The target is a Nitrospira protein annotated as containing a transferrin-binding protein B C-lobe/N-lobe beta barrel domain, and the sequence used may be just one domain of it. Its binding site is made mostly of strands and loops, with hydrophobic, polar and charged side chains.

Target sequence: MHKKTVSLCSILFLTLSLSACSGGGSDSPTPPASASATSAEGLWNGTTNSGRSVAGLVLHDGTYWFLYTLMGYPSVVAGVVQGNGSSQNGSLTSSNTKDFNLEGLGILDASINGSYVMKQSLNGTIVIANNGGQSTFTTTYNTDYDIPPNPALLTGTYTGSTATTGGVEAVTLTVSAPGTITGSSASLCSFTGSFAPRSSGNAYDVSITFAGGVCSNGTSTVTGVAFFDAGTKKLYSAGLNSGRTNGFVFIGTKP

Starting binder, a 64-residue miniprotein: MAKENKNYIYFLVIDADTSSEVLVARKKNGDEKIVLAKSDPGVDLTVDLDADDYSEDLRKLKAR

Predicted structure:
């Protein structure tokens, strides 16, 4: 018997979306002009119309990082979508989307138009620029975003895998106080870095500097985000170099 | 980095549940994607992608 596996080993619960109590009101007033303080910030879980699972972050500044899975395999991460979004009056838009596709398509330019209800739903369409391909996504808010980040939880030694434009390989890394990262890959790519809790949301800013040699990222410094799932002791992280031409996706677990 | 032979494109992805590598094949003339292998955590997959009949051997890795 096979169990369905949700992407990111999570966690999909939080099913109150069907009764979105805020949606029960039938008043139709035009929102006040000052209501633009609401945003799409959060941790979001859902699916695409093509049968992919998605999970990701919209950060306080509008930067987003979404992992998506291989069609039909909800735990198998097959890419990351990254860009800067503007959230206003229930609309999320982004014109600088990159789809870092691991399925042989490389890095694709895209755009996003979506709609959200703060801390409830985020739905929309991504359009790939070079061929006009479209996917719709439907996501719900994950309240794990509301847990304060706690850097001490991240310490330890992780075994996992990382993806770059050079491929996927095994990695071991150690997170130490005070927010130090060191590690290496199976090909002997070495790296060091740092992380710090964000002031809004259960996420961490990450900076990784690669030592060169065999490293796909050369000697560059790559910045991004991390999320730690305390229940599974799993660390997720993604980052991009300044040109957004290479970076990493890391998934690993500590004992 | 994707690799290919005349019939297939091969790529590696990550299983988030096990944090391990997954090898996938896609036919060049289709949309079908086939999971061929999954590593143990911390183990890299090694695959010879130049063989014309590689898809037959890779199916054996998937069989029970």
């Amino acid at each position: 018997m096979h169990k369905k596996t949700v992407s990111l080993c999570s966690i999909l619960f939080l099913t109150l979306s069907l009764s979105a109590c805020s949606g029960g009101g039938s008043d139709s007033p035009t929102p006040p002009a000052s209501a633009s303080a609401t945003s799409a910030e959060g941790l979001w879980n859902g699916t695409t119309n093509s049968g992919r699972s998605v999970a990701g972050l919209v950060l306080h500044d509008g930067t987003y990082w979404f992992l998506y899975t291989l069609m039909g395999y909800p735990s198998v991460v097959a890419g990351v979508v990254q860009g800067n979004g503007s959230s206003q009056n229930g609309s999320l838009t982004s014109s600088n989307t990159k789809d870092f596709n691991l399925e042989g398509l490389g890095i694709l330019d895209a755009s996003i138009n979506g709609s959200y209800v703060m801390k409830q739903s985020l739905n929309g369409t991504i359009v790939i620029a070079n061929n006009g391909g479209q996917s719709t996504f439907t996501t719900t808010y994950n309240t794990d975003y509301d847990i304060p980040p706690n850097p001490a939880l991240l310490t330890g030694t992780y075994t996992g895998s990382t993806a770059t434009t050079g491929g996927v390989e095994a990695v071991t890394l150690t997170v130490s106080a005070p927010g130090t990262i060191t590690g290496s890959s199976a090909s002997l790519c070495s790296f060091t870095g740092s992380f710090a809790p964000r002031s809004s949301g259960n996420a961490y800013d990450v900076s990784i500097t690669f030592a060169g040699g065999v490293c796909s990222n050369g000697t560059s410094t790559v910045t991004g985000v991390a999320f730690f799932d305390a229940g599974t002791k799993k660390l997720y992280s993604a980052g991009l170099n300044s040109g957004r031409t290479n970076g990493f996706v890391f998934i690993g677990t500590k004992p | 980095m994707a690799k290919e032979n005349k019939n297939y494109i091969y790529f590696l992805v990550i299983d988030a549940d096990t944090s391990s590598e997954v090898l996938v094949a896609r036919k060049k003339n289709g949309d079908e994607k086939i999971v061929l292998a999954k590593s143990d955590p911390g183990v890299d997959l090694t695959v010879d992608l130049d063989a014309d009949d590689y898809s037959e051997d890779l199916r054996k890795l998937k069989a029970r």

All structures and outcomes here are computed, with a prediction rather than an experiment deciding each verdict. Each mutant was built on the best design so far, called the template, and compared with it.

## Mutant 1: position 21

The first change was E to G at position 21, in the binder's second strand. E21 had packed against the target's V168 and E169 and hydrogen-bonded to the backbone of A170.

The change was predicted to be affinity-neutral, and the template stayed. G21 gave up those contacts but made a backbone hydrogen bond to the target's S161. Losing an acid beside the target's E169 may have offset the lost packing.

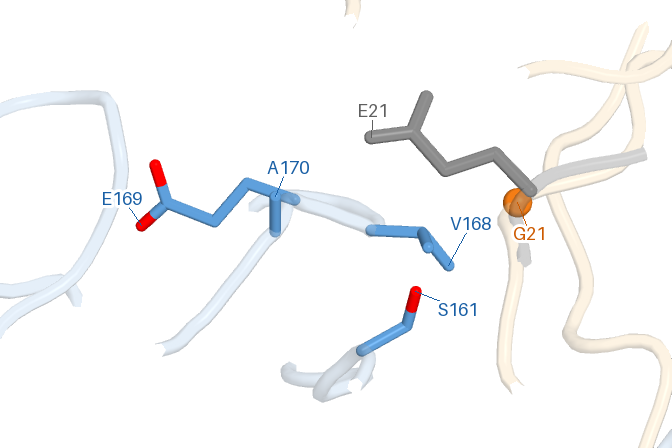
E to G at position 21 near the target's S161, V168, E169 and A170, with the old side chain gray, the new one orange and target residues blue. Each close-up shows one of several predicted models, with close polar atoms joined by dashes; the text goes by what most predictions agree on, which may be fewer bonds.

## Mutant 2: positions 14 and 17

This mutant combined I to L at position 14 with D to H at position 17. I14, in the first strand, had paired its backbone with the target's V77 and packed against S161, T162, V168 and I251. D17, in the following loop, had touched the target's S75 and made a backbone hydrogen bond to K234.

The predicted consequence for complex formation was a large loss, and both changes were dropped. The binder could no longer be placed reliably. Leucine branches differently from isoleucine and may have fitted poorly, but the histidine could equally have been responsible.

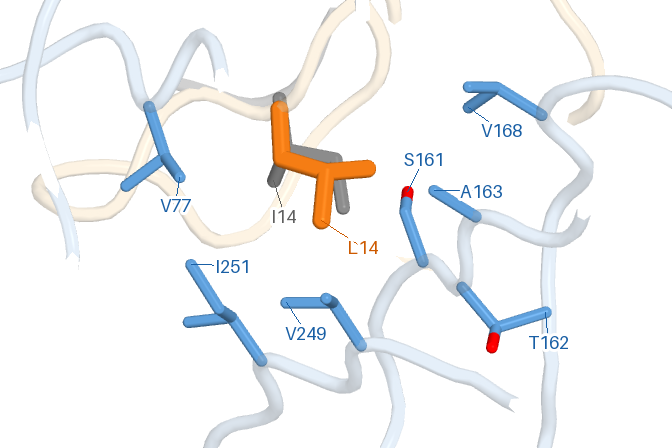
I to L at position 14, with the target's V77, S161, T162, V168 and I251.

## Mutant 3: positions 19 and 21

The changes were S to D at position 19 and E to Q at position 21. S19, in the second strand, had made backbone hydrogen bonds with the target's S161, packed against I251 and G252, and hydrogen-bonded to T253. E21 had contacted the target's V168, E169 and A170.

The mutant was predicted to associate more readily than the template, and replaced it. D19 formed a salt bridge with the target's K234 and still contacted G252 and T253, while Q21 packed against V168. Pairing an acid with a lysine and removing one near the target's E169 probably improved the charge match, though neither change was tested alone.

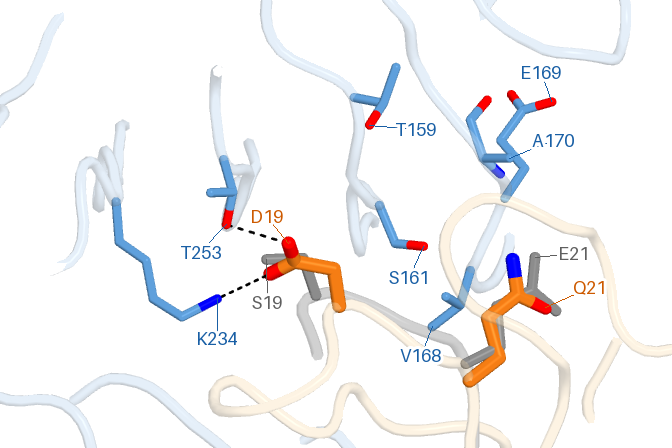
S to D at position 19 and E to Q at position 21, with the target's S161, V168, E169, K234 and T253.

## Mutant 4: position 27

Next came K to V at position 27, a second-strand residue with no consistent target contact.

The prediction suggested essentially unchanged binding, so K27 stayed. Valine found no lasting contact either, which probably explains why the charge mattered little.

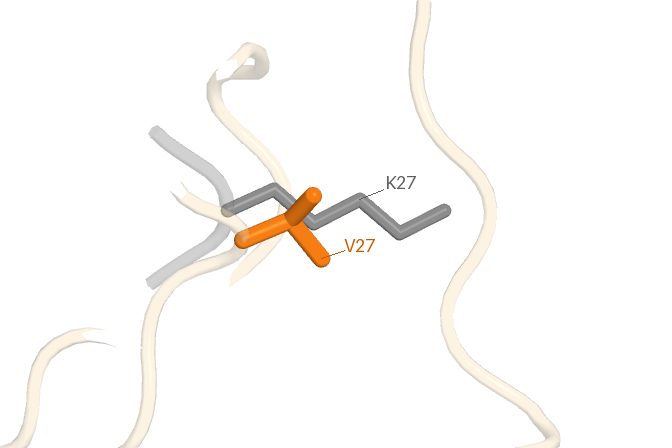
K to V at position 27, with no target residue near enough to show.

## Mutant 5: positions 9 and 15

This mutant carried I to V at position 9 and D to S at position 15, both in the first strand. I9 had only grazed the target's G104, whereas D15 had hydrogen-bonded to S75 and packed against V76.

Modelled against the target, it showed a large loss in affinity and was discarded. No dependable binding arrangement emerged. The shorter, uncharged serine may have failed to replace D15's hydrogen bond, although an effect of V9 on the fold could not be excluded.

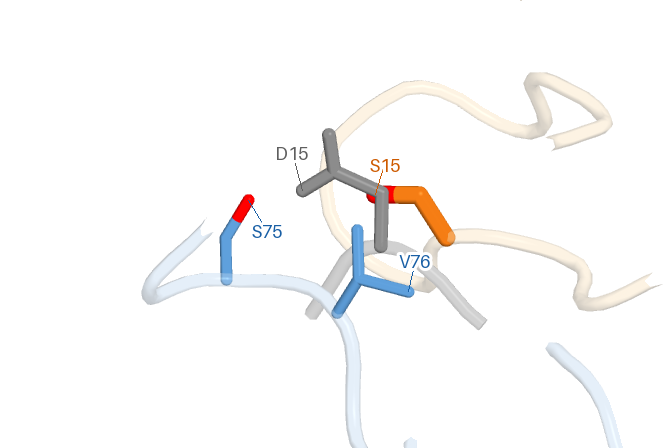
D to S at position 15, with the target's S75 and V76.

## Mutant 6: positions 14 and 21

Here I to K at position 14 accompanied Q to R at position 21. I14 had paired with the target's V77 and nestled among S161, T162, V168 and I251. Q21 had rested on the target's V168.

The pair was predicted to be strongly affinity-reducing, and the template stayed. The binder's placement became uncertain. Burying a lysine against hydrophobic side chains is costly and was a plausible cause, but the arginine's share remained unknown.

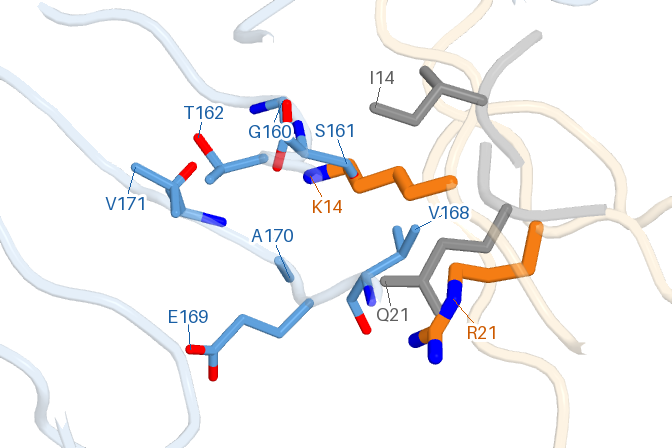
I to K at position 14 and Q to R at position 21, laid onto the template's pose, with the target's S161, T162, V168 and E169.

## Mutant 7: positions 33 and 44

The changes were K to A at position 33 and D to N at position 44. K33, in the third strand, had packed against the target's L70 and formed a salt bridge with E103, but lay near the positive R52. D44, in a loop, had hydrogen-bonded to the backbone of the target's A170 while touching the negative E169.

The computed effect on complex formation was a gain, and this mutant became the template. A33 still touched the target's L70, and N44 kept both of D44's contacts. The binder's D31 and V35 gained, respectively, packing on the target's M71 and a backbone hydrogen bond to Y73, while the binder's V13 lost contact with the target's A78. Relieving two like-charge pairings may together have outweighed the lost salt bridge.

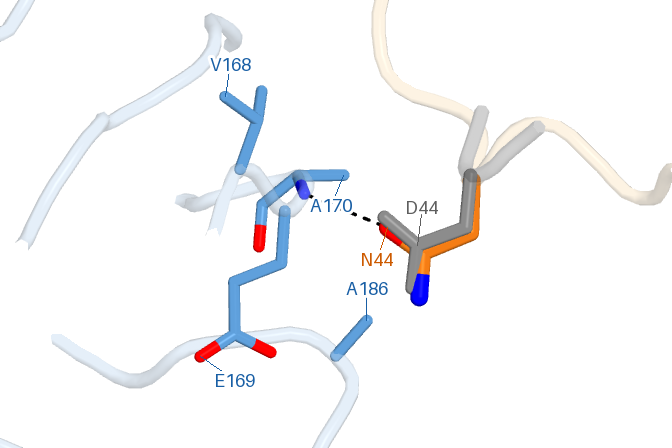
D to N at position 44, with the target's V168, E169, A170 and A186.

## Mutant 8: position 34

The change was I to V at position 34, a third-strand residue that had just brushed the target's Y73.

This mutant was expected to associate about as readily as the template, which was retained. V34 brushed the same tyrosine, so the missing methyl group apparently contributed little.

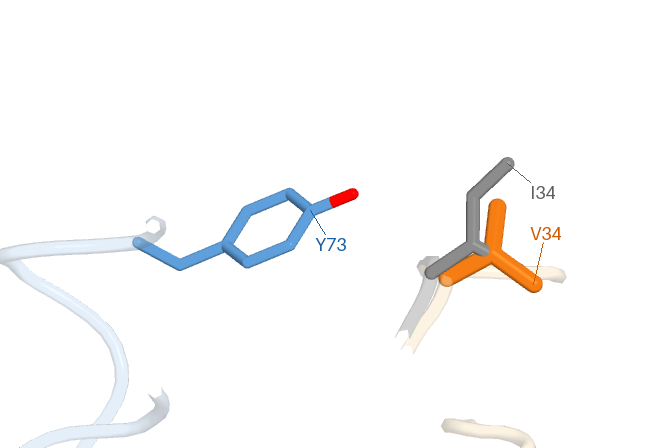
I to V at position 34, with the target's Y73.

## Mutant 9: positions 20 and 26

Two second-strand changes came together, S to A at position 20 and R to M at position 26. S20 had lightly touched the target's S161, and R26 had hydrogen-bonded to the backbone of E103.

Modelling suggested much poorer binding, and neither change was kept. The complex had no trustworthy arrangement. Methionine cannot donate arginine's side-chain hydrogen bonds or complement a nearby acid, making it the likelier cause, though it was not tested alone.

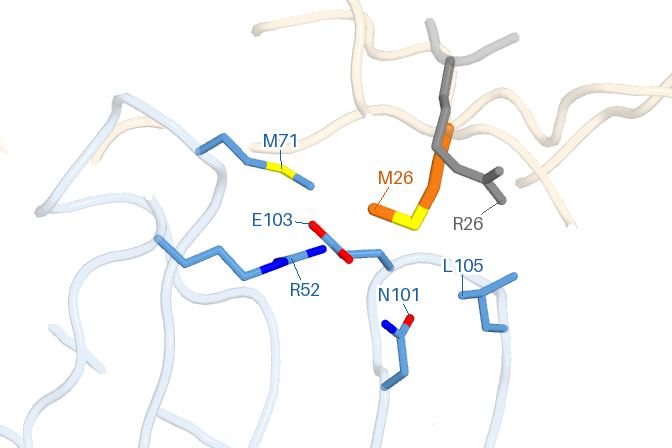
R to M at position 26, with the target's R52, M71, E103 and L105.

## Mutant 10: positions 21 and 34

This mutant joined Q to P at position 21 with I to V at position 34. In the current template, Q21 had packed against the target's V168 and E169, and I34 had skimmed Y73.

Against the target, it gave no clear change in predicted affinity and was set aside. P21 still touched the target's V168, V34 still skimmed Y73, and the binder's D31 gained a salt bridge with the target's R52. Since glycine had also been tolerated, position 21 seemed to need no particular side chain.

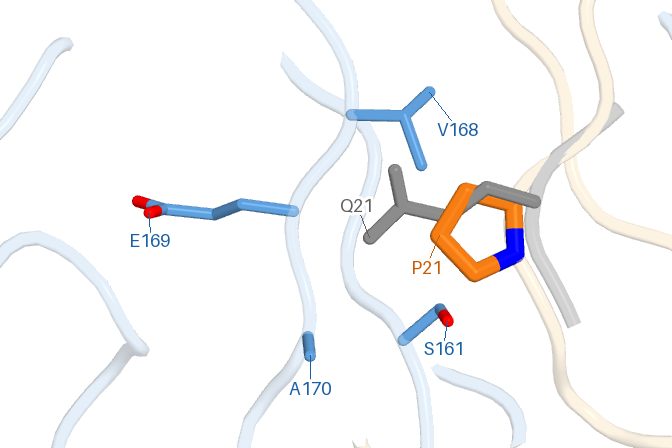
Q to P at position 21, with the target's S161, V168, E169 and A170.

## Mutant 11: position 34

The change was I to F at position 34, where the isoleucine had made only marginal contact with the target's Y73.

It was predicted to be affinity-reducing, so I34 stayed. F34 gained no real packing, and the binder's neighbouring V35 lost its backbone hydrogen bond to the target's Y73. As valine had been tolerated, the bulky ring may have shifted the strand.

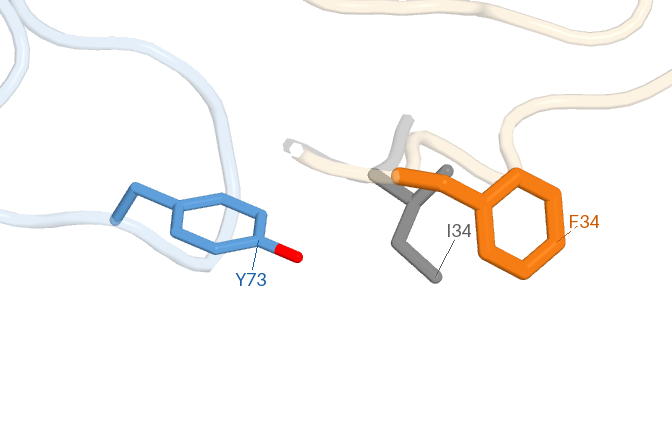
I to F at position 34, with the target's Y73.

## Mutant 12: position 16

Next was A to K at position 16, in the loop after the first strand. A16 had made backbone hydrogen bonds to the target's S75 and K234 and packed against I251.

For complex formation, the prediction was a large loss, and the change was dropped. The binder sat differently, with K16 only grazing the target's G160 and S161. A long, positive side chain probably could not fit a tight spot beside the target's K234.

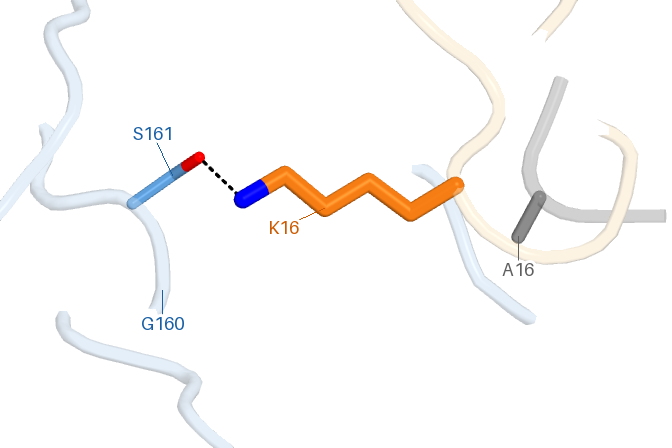
A to K at position 16, with the template laid onto the mutant's pose and the target's G160 and S161 shown.

## Mutant 13: position 43

The change was V to K at position 43, a loop residue that had scarcely touched the target's A170.

The mutant was predicted to associate more readily and became the template. K43 itself still only grazed the target's A170. The binder's Q21 gained a hydrogen bond to the target's S161, while the binder's D19 lost hydrogen bonds to S161 and the T253 backbone. These contacts did not clearly explain the gain, though longer-range attraction to the target's E169 was possible.

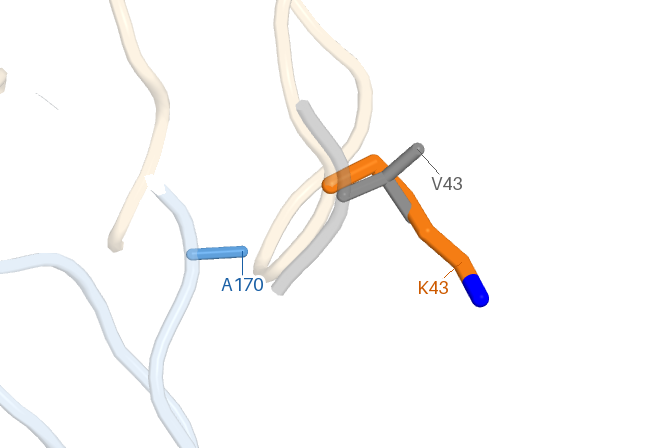
V to K at position 43, with the target's A170.

## Mutant 14: position 40

This mutant had D to E at position 40, a loop residue without a persistent target contact.

The calculation suggested much the same binding, and D40 stayed. E40 kept the charge and also stayed clear of the target, so the extra length probably had nothing to act on.

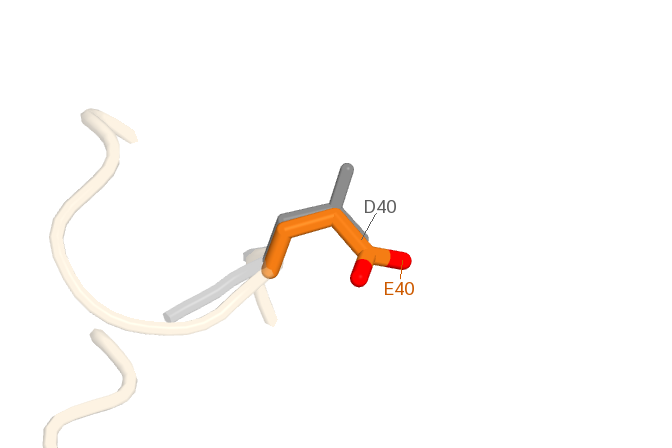
D to E at position 40, with no target residue near enough to show.

## Mutant 15: positions 7 and 46

The changes were N to D at position 7 and T to D at position 46. Neither loop residue had held a contact with the target.

The mutant showed no appreciable change in modelled affinity and was not adopted. Neither aspartate engaged the target, suggesting that added negative charge was tolerated away from the interface.

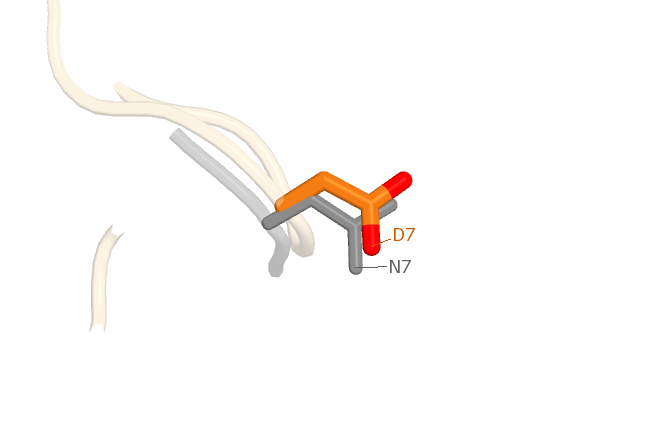
N to D at position 7, with no target residue near enough to show.

## Mutant 16: position 30

The change was G to S at position 30, another loop residue with no regular target contact.

It was predicted to be affinity-neutral, and the template stayed. S30 made no stable contact either, and the loop apparently accommodated a small side chain.

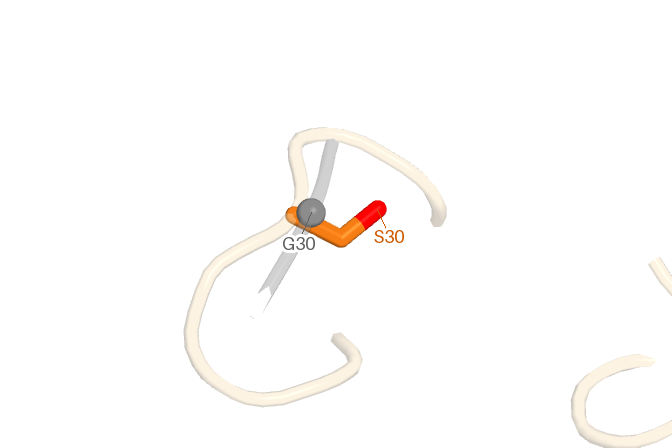
G to S at position 30, with no target residue near enough to show.

## The resulting design

The best design was mutant 13. It carried S to D at position 19, E to Q at position 21, K to A at position 33, V to K at position 43 and D to N at position 44. It was predicted to bind far better than the starting binder, with a confidently modelled interface.

Final sequence: MAKENKNYIYFLVIDADTDSQVLVARKKNGDEAIVLAKSDPGKNLTVDLDADDYSEDLRKLKAR

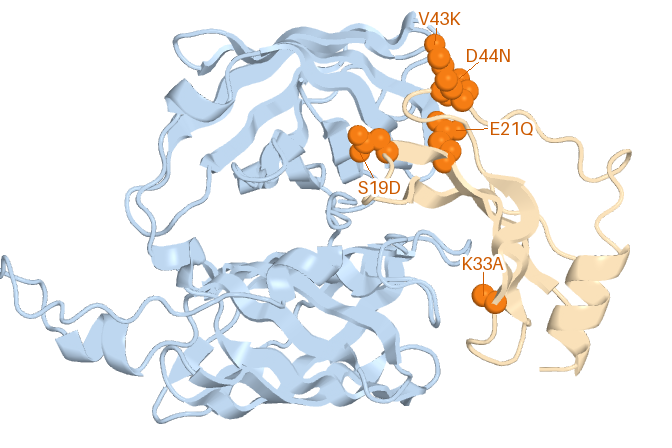
The whole final complex, with the target pale blue, the binder pale orange and side chains that differ from the start as orange spheres.

## What this target wants

The predictions favored preserving the binder's first strand and following loop. Hydrophobic F11, L12, V13 and I14 covered the target's L70, V76, L102, V168 and I251, while D15 and a small A16 hydrogen-bonded to its S75. Lysine at position 16 was strongly disfavored, as were double mutants that altered I14, D15, D17 or R26.

Around that core, the predictions favored matched charges: acidic D19 by the target's K234, basic R26 by its E103, small neutral A33 near its R52, and neutral Q21 and N44 near its E169. That evidence came from paired changes, whereas lysine at position 43 helped on its own. Position 34 suited isoleucine or valine over a bulky ring, and the changes tried away from the interface offered no predicted benefit.